Designing an antibody against a plasmid stabilization protein

The target is a plasmid stabilization system protein from the Patescibacteria group, or possibly one domain of it.

Target sequence: MQHFLSKQFEKSFSKLSRGVKSKAIGQLTIFVVDHMDVRLNNHSLAGKWSNYRSINITGNIRAIYIEVNENTARFVDIGSHPKLYG

Starting antibody, heavy and light variable domains: VH: EVQLVESGGDLVKPGGSLKLSCAASGFTFSSYSMSWVRQTPDKRLEWVATISDDGSYTYYPDTVKGRFTISRDNAKNTLYLQMSSLKSEDTAMYYCTRTDMPVSDDDPMKAYWGQGTSVTVSS VL: NIMMTQSPSSLAVSAGEKVTMNCKSSQSSSYASILGNLFAWYQQKPGQSPKLLIYWASYRASGVPDRFTGSGSGTDFTLTISSVQTEDLAVYYCHQTSFTPPSTFGGGTKLEIK

This is the structural model for those sequences.
């Protein structure tokens, strides 16, 4: 799966702690190999994020993306549950 | 103390096969992904293979894909590299490596390399 | 594949001098802000295995002296040694990972002390 990172994703990523950045890099690595790997908890979203998907970074940090086409994902934000959904 | 000790390097003819081993000690081997990196005679460093902690995922560059197989035996704390269809360009020092991502300001990135085992592919 | 271009290929300086070496990645600009979090410098002294020197472009690994400074972002990275010591004789390699599978080293910069 090809993927791109939006400017908002990059901005949000830059504010993460070192340990959370390490976990984010690890989860994105898994995503590129197999975006449906069970460790990602990849699932569709509803409400304001309709048409978007979420993968887990930590217990409370998520990365949000949209499928641009069958083989390409665009990550649009990363953050805690309150930041993303609140 | 983390230790990685490679063995099994030898002189082999083109088209031959060789299996390298890396004995790991001083850490919980089954908790870490592991890699092989080689250094060619011109001193270039080349990543060769990576295996996940439980062995479920393996990764190779195109230069060795289909010819090399990385594997691990977590009960024996041993990493392997099975090499086949060897070519002269596979001549190198082969290093076993473990790289830990940083966790916090107080737990920085760490990289562990063995001393290497020498492979020469020559007629 | 990611290509890592290091320059210069070699240099010789006197002890106490400042040294700068460079590394450029061919990796896509779509990763620009996090490429530093995939970037490292390694030091290999004669007869030794490589040793991690700088990670994430600018963080010193454990036990690395202050004279070693990494900088850069995007695709352009620099290692600086502010006052070279005789024990700094080594080849220096830049290294960048991708999320998968290519992990690529630069060709190295050989540092000699006059």
């Amino acid at each position: 799966m090809q993927h791109f990172l939006s400017k908002q994703f990059e901005k949000s990523f830059s504010k993460l702690s070192r340990g959370v950045k390490s976990k984010a890099i690890g989860q994105l690595t898994i995503f590129v190999v197999d975006h449906m790997d069970v460790r990602l908890n990849n699932h569709s979203l509803a409400g304001k994020w309709s048409n978007y998907r979420s993968i887990n970074i930590t217990g409370n940090i998520r990365a949000i993306y949209i499928e641009v086409n069958e083989n390409t994902a665009r990550f649009v934000d990363i953050g805690s549950h309150p930041k993303l959904y609140g | 103390e983390v230790q990685l000790v490679e063995s099994g390097g030898d002189l082999v003819k083109p088209g031959g096969s060789l299996k390298l081993s890396c004995a790991a000690s001083g850490f919980t081997f089954s908790s870490y992904s592991m890699s092989w990196v080689r250094q060619t005679p011109d001193k270039r460093l080349e990543w060769v293979a990576t295996i996940s902690d439980d062995g479920s995922y393996t990764y190779y560059p195109d230069t060795v894909k289909g010819r090399f197989t990385i594997s691990r035996d977590n009960a024996k704390n041993t990493l392997y590299l099975q090499m086949s269809s060897l070519k002269s360009e596979d001549t190198a020092m082969y290093y076993c490596t473990r790289t830990d991502m940083p966790v916090s300001d107080d737990d920085p990135m760490k990289a562990y390399w063995g001393q290497g085992t020498s492979v020469t592919v020559s007629s | 594949n990611i290509m890592m271009t290091q320059s210069p290929s070699s240099l010789a300086v006197s002890a106490g001098e400042k040294v700068t070496m460079n590394c450029k990645s061919s990796q896509s600009s779509s990763y620009a802000s996090i490429l530093g979090n995939l970037f490292a410098w390694y030091q290999q002294k004669p007869g030794q295995s490589p040793k991690l020197l700088i990670y994430w472009a600018s963080y010193r690994a454990s036990g690395v002296p202050d004279r070693f400074t990494g900088s850069g972002s995007g695709t352009d990275f620099t290692l600086t040694i502010s006052s070279v010591q005789t024990e700094d004789l080594a080849v220096y390699y830049c290294h960048q990972t991708s999320f998968t599978p290519p992990s690529t080293f630069g060709g190295g910069t050989k540092l000699e002390i006059k």

All structures and binding outcomes here come from computation, and none has been measured. Numbering runs sequentially along each chain and follows no antibody scheme.

The starting design sits on a mostly helical face. Heavy CDR3 and light CDR2 gather around target Arg18 and Ser22, light CDR1 lies against target Leu5, Glu10 and Phe13, and light CDR3 reaches target Ile25, Leu28 and Val32. At one edge, heavy CDR2 meets target Val33 and Asp37. Each trial is compared with the baseline, the best design so far.

Trial 1. The mutations are heavy valine 103 to glutamate, light alanine 32 to glycine and light leucine 35 to serine. Val103 makes a main-chain hydrogen bond with target Gly19, Ala32 grazes target Glu10, and Leu35 has no lasting contact. With these in place, the binder is predicted to outbind the baseline, and all three are carried forward. The mutated positions keep much the same contacts, but light Ile34 adds packing on target Phe9 and Glu10, and light Trp56 on target Ile25, while light Ser33 and Leu38 lose some packing. The loops may settle more favorably, though no single mutation can be credited.

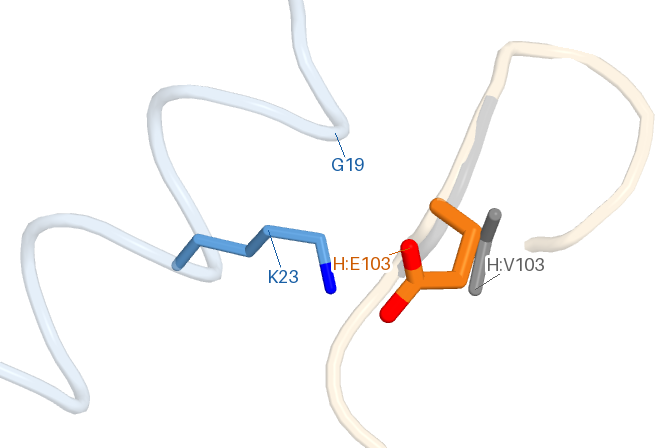
Heavy valine 103 to glutamate near target Gly19 and Lys23, with the old side chain gray, the new one orange and target residues blue. These views use one predicted model apiece and draw its polar contacts as dashes; the text follows the consensus of the predictions, so the two can differ.

Trial 2. Heavy tyrosine 57 goes to histidine, light tyrosine 59 to tryptophan and light threonine 100 to lysine. The old residues respectively hydrogen-bond to target Asp37, rest on target Arg18 and touch target Val32. The variant's predicted affinity is far lower than the baseline's. No reliable pose emerges, so the cause is uncertain, although a charged lysine seems a poor partner for valine.

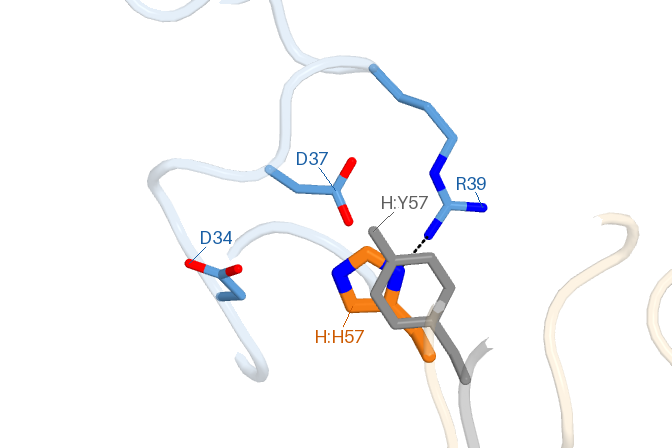
Heavy tyrosine 57 to histidine, with target Asp34, Asp37 and Arg39.

Trial 3. Three light residues change: tyrosine 31 to lysine, serine 33 to glycine and tyrosine 55 to methionine. Tyr31 brushes target His3, Leu5 and Glu10, Ser33 hydrogen-bonds to Glu10 through both backbone and side chain, and framework Tyr55 hydrogen-bonds to target Arg18. This variant is expected to bind much worse. Its placement is unresolved, but removing two hydrogen-bonding hydroxyls together is plausibly costly.

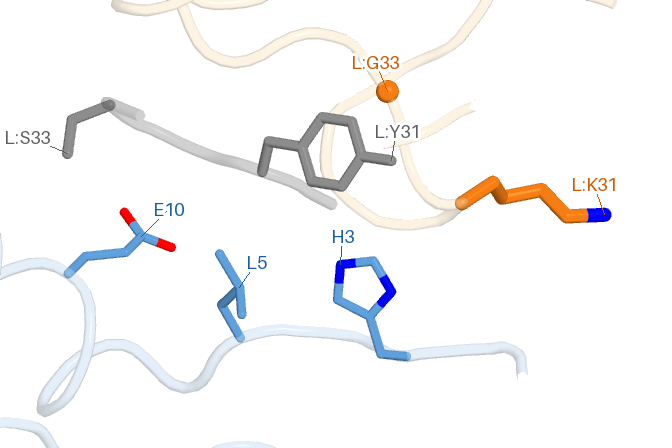
Light tyrosine 31 to lysine and serine 33 to glycine, laid onto the baseline pose beside target His3, Leu5 and Glu10.

Trial 4. Light serine 33, the partner of target Glu10, changes alone to tryptophan. The sequence is modelled as binding far more loosely, with no dependable pose. A small hydroxyl can probably meet the carboxylate while keeping the loop's backbone close, which a bulky indole would struggle to do.

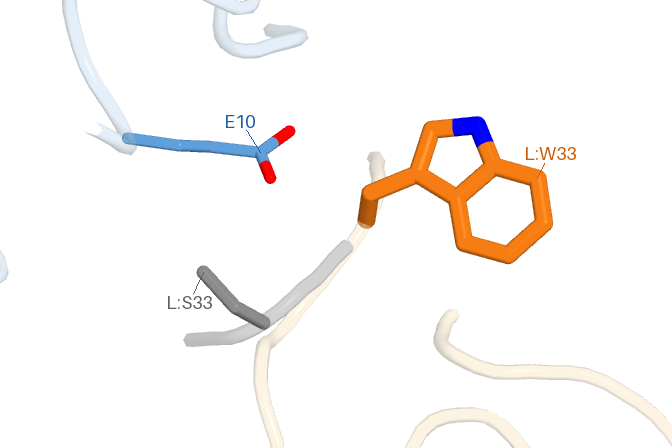
Light serine 33 to tryptophan, placed on the baseline pose near target Glu10.

Trial 5. This trial takes heavy proline 102 to tryptophan, light tyrosine 59 to aspartate and light phenylalanine 99 to serine. Pro102 and Tyr59 both pack on target Arg18, Pro102's backbone bonds to target Ser22, and Phe99 covers target His3, Ile25 and Leu28. The binder is predicted to fall far short of the baseline. Its position cannot be established, and the loss of any of these three rings could contribute.

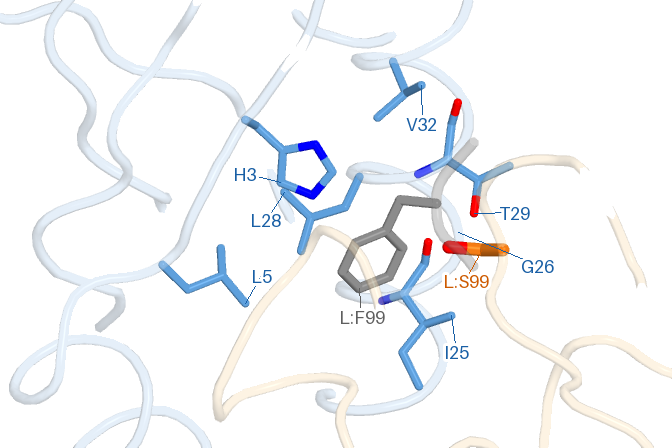
Light phenylalanine 99 to serine, overlaid on the baseline pose among target residues including Ile25, Leu28 and Val32.

Trial 6. Heavy tyrosine 57 and light tyrosine 31 each go to phenylalanine, and light phenylalanine 99 to lysine. Tyr57 bonds to target Asp37, Tyr31 skims target His3 and Leu5, and Phe99 lies on target Ile25 and Leu28. Computed affinity is much lower, and no trustworthy pose results. Placing a charge on that nonpolar patch is a likely problem, though two hydroxyls disappear as well.

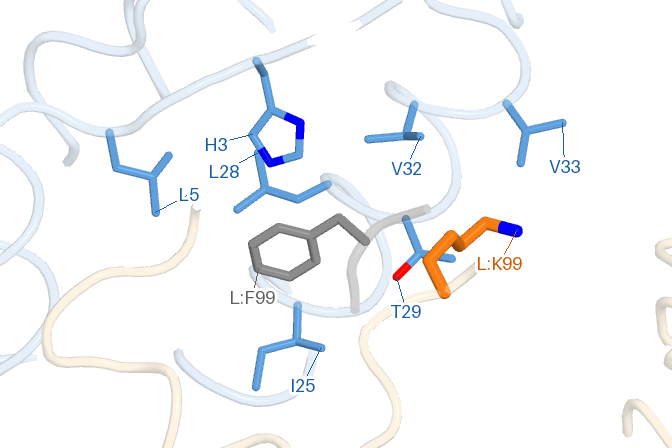
Light phenylalanine 99 to lysine, set on the baseline pose near target Ile25, Leu28 and Val32.

Trial 7. In the light chain, serine 33 goes to alanine, asparagine 37 to tyrosine and tyrosine 55 to valine. These positions contact target Glu10, Phe13 and Arg18, respectively. The variant is predicted to bind worse, and its pose shifts. Tyr37 packs on target Phe13 and Ile25, but Ala33 and Val55 make neither of the old hydroxyl bonds. Heavy CDR3 gains a salt bridge to target Lys23 and backbone bonds to Arg18, while heavy Tyr59, Met101 and Pro102 lose packing. The new contacts apparently fail to repay the losses.

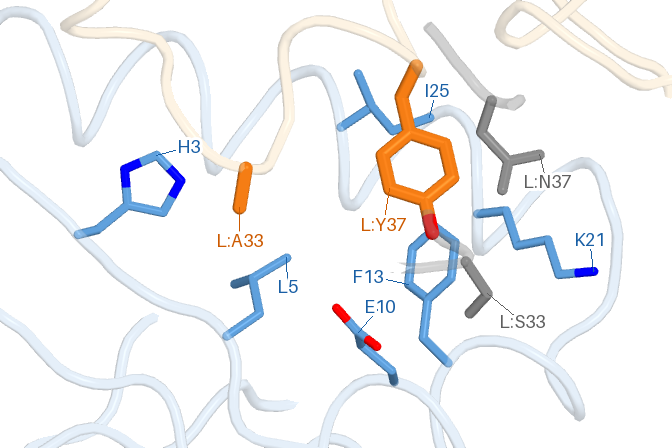
Light asparagine 37 to tyrosine and serine 33 to alanine, with target residues including Glu10, Phe13 and Ile25.

Trial 8. Light asparagine 37, which rests against target Phe13, goes to serine. The sequence is computed to bind much more loosely. Ser37 only grazes target Phe13 and Ile25. Some hydrogen bonds appear elsewhere, but heavy Met101 leaves Ile25 and heavy Glu103 loses its bond to target Gly19. The shorter side chain probably underfills the space, with effects that reach the heavy chain.

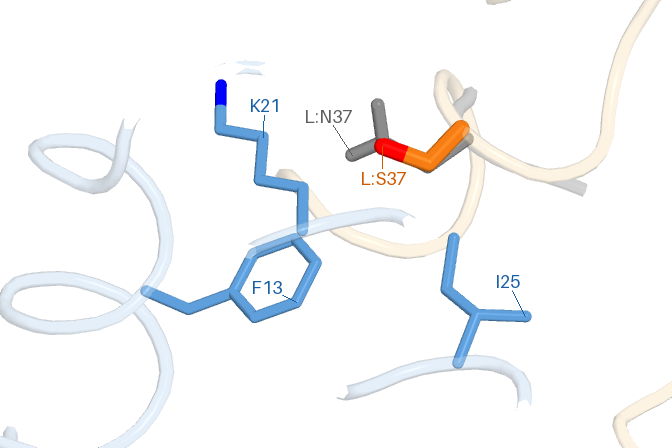
Light asparagine 37 to serine, beside target Phe13, Lys21 and Ile25.

Trial 9. Light phenylalanine 99, spanning target His3, Ile25 and Leu28, changes to valine. With valine in place, the binder is expected to underperform the baseline badly, and it finds no convincing pose. Hydrophobicity alone seems insufficient here, and the patch probably needs the ring's reach and flat shape.

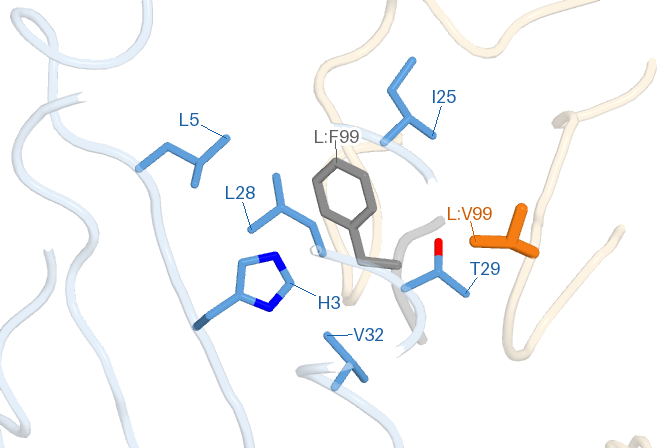
Light phenylalanine 99 to valine, superposed on the baseline pose with target His3, Ile25, Leu28 and their neighbors.

Trial 10. The mutations are heavy methionine 101 to glutamine, light phenylalanine 99 to asparagine and light threonine 100 to isoleucine. Met101 packs on target Ser22 and shares target Ile25 with Phe99, while Thr100 touches target Val32. Predicted affinity is far below the baseline's. The pose is too uncertain to read, but two polar amides would probably cover Ile25 poorly.

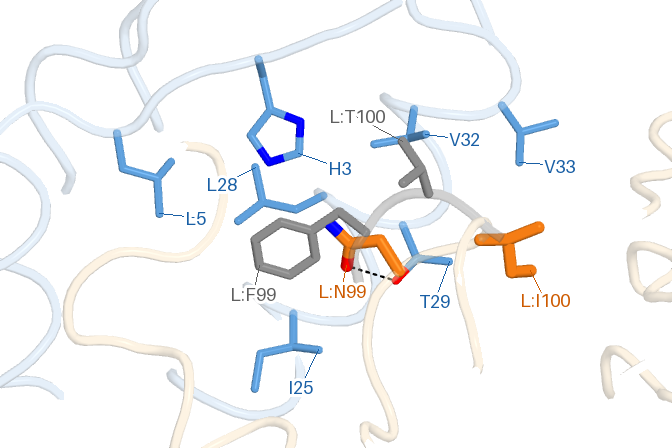
Light phenylalanine 99 to asparagine and threonine 100 to isoleucine, near target Ile25, Leu28 and Val32.

Trial 11. Heavy tyrosine 59 goes to leucine, light glycine 32 back to alanine and light phenylalanine 99 to tyrosine. Tyr59 lies on target Val33, Gly32 just reaches target Glu10, and Phe99 occupies the patch around target Leu28. The variant is modelled as binding much worse, without a settled pose. The added hydroxyl may fit the patch badly, or Val33 may lose its cover, and this trial cannot separate the two.

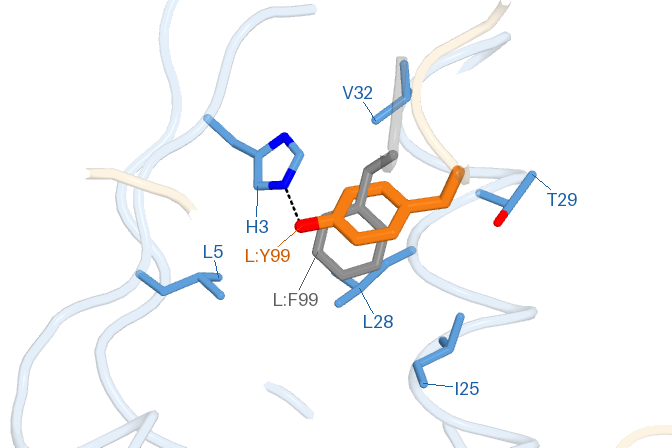
Light phenylalanine 99 to tyrosine, laid onto the baseline pose near target His3, Ile25 and Leu28.

Trial 12. Heavy proline 102 changes to lysine. The proline packs on target Arg18 and bonds through its backbone to target Ser22. The sequence is predicted to bind far less tightly. Lys102 makes neither contact and merely brushes target Gly19. Heavy Glu103 loses its bond to Gly19, and light Leu38 replaces light Trp56 on target Ile25. Proline probably holds the loop in shape, and a positive charge near Arg18 may add to the cost.

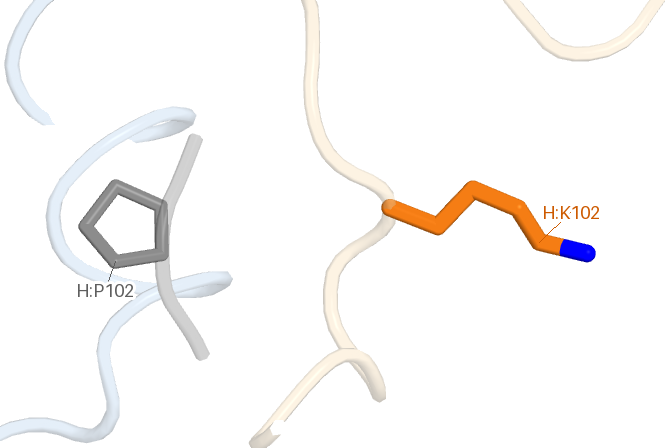
Heavy proline 102 to lysine, with the old binder laid onto the new pose and no target residue close enough to draw.

Trial 13. Heavy tyrosine 59 goes to valine, light glycine 32 to arginine and light serine 33 to leucine. Tyr59 covers target Val33, Gly32 skims target Glu10, and Ser33 hydrogen-bonds to it. The binder is computed to trail the baseline by a wide margin, with no credible pose. Although arginine could in principle pair with Glu10, losing the serine hydroxyl again offers one plausible explanation.

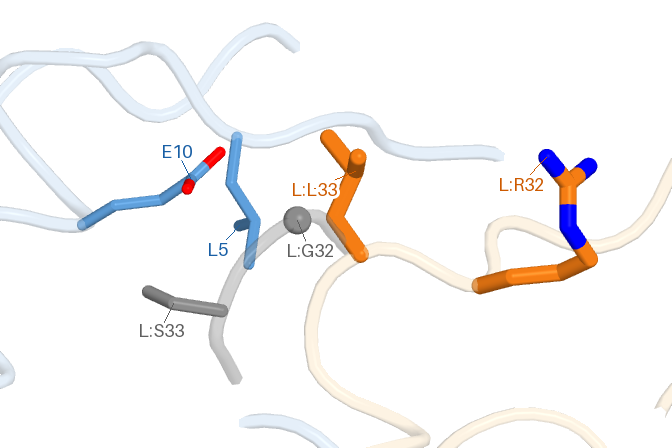
Light serine 33 to leucine and glycine 32 to arginine, placed on the baseline pose beside target Leu5 and Glu10.

Trial 14. Heavy tyrosine 57, which bonds to target Asp37 and packs on target Arg39, changes alone to phenylalanine. Predicted affinity is about the same, so the baseline stays. Phe57 gives up those contacts and packs on target Val33, which may compensate. This suggests that the loss in trial 6 came mainly from its light-chain mutations.

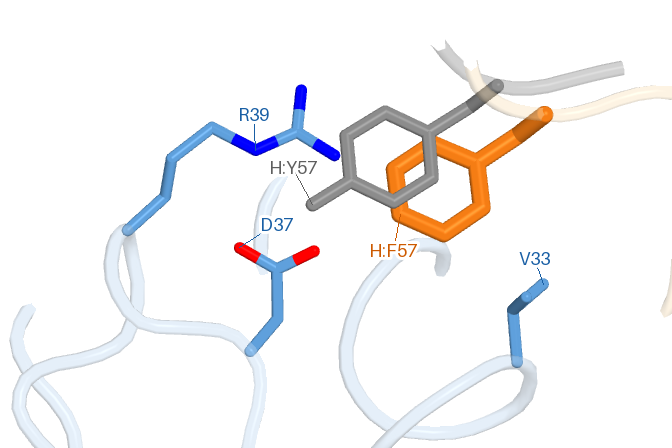
Heavy tyrosine 57 to phenylalanine, with target Val33, Asp37 and Arg39.

Trial 15. Light proline 102, a CDR3 residue with no persistent target contact, goes to threonine. The variant is predicted to bind much better and becomes the baseline. Thr102 also stays off the target, but light Tyr31 gains a hydrogen bond to target His3, light Leu38 packs on target Ile25, and heavy Tyr57 packs on target Val33. The effect is presumably indirect: releasing proline's backbone constraint may let the loops seat better.

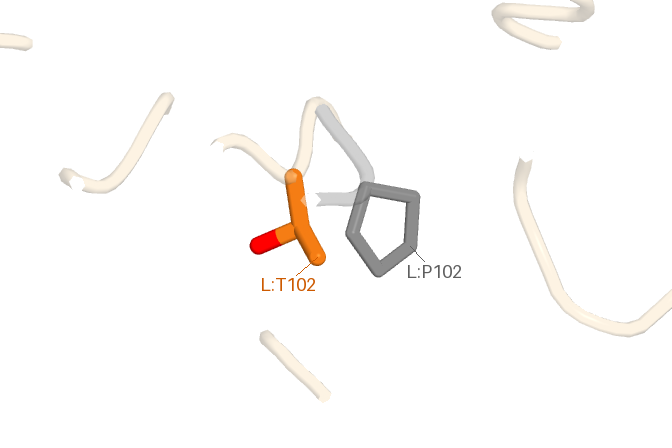
Light proline 102 to threonine, with no target residue near enough to show.

The best design overall is that of trial 15, predicted to bind far better than the start, with a confidently modelled interface. It carries heavy Glu103 and light Gly32, Ser35 and Thr102.

Final sequence: VH: EVQLVESGGDLVKPGGSLKLSCAASGFTFSSYSMSWVRQTPDKRLEWVATISDDGSYTYYPDTVKGRFTISRDNAKNTLYLQMSSLKSEDTAMYYCTRTDMPESDDDPMKAYWGQGTSVTVSS VL: NIMMTQSPSSLAVSAGEKVTMNCKSSQSSSYGSISGNLFAWYQQKPGQSPKLLIYWASYRASGVPDRFTGSGSGTDFTLTISSVQTEDLAVYYCHQTSFTPTSTFGGGTKLEIK

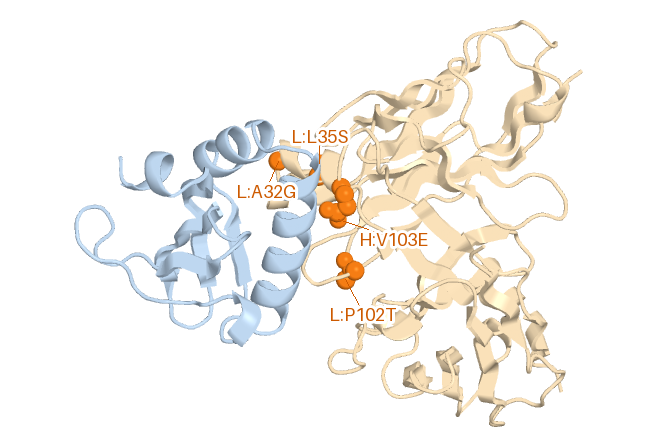
The final complex, with the target pale blue, the binder pale orange and side chains that differ from the start as orange spheres.

For this target, the predictions favor covering the nonpolar patch of Ile25, Leu28 and Val32 with phenylalanine at light 99, flanked by heavy Met101 and light Thr100. They favor a small hydroxyl at light 33 for target Glu10, and asparagine at light 37 beside light Ile34 on target Phe13. Target Arg18 is held by heavy Pro102, a salt bridge from heavy Asp105, and light Tyr55, Trp56 and Tyr59, though of these only the proline is tested alone. Heavy Glu103 pairs with target Lys23 in the final model. Heavy 57 accepts tyrosine or phenylalanine, and light 102, away from the target, does better as threonine than as proline.

The predictions argue against a smaller or polar residue at light 99, bulk or loss of the hydroxyl at light 33, shortening light Asn37, and replacing heavy Pro102.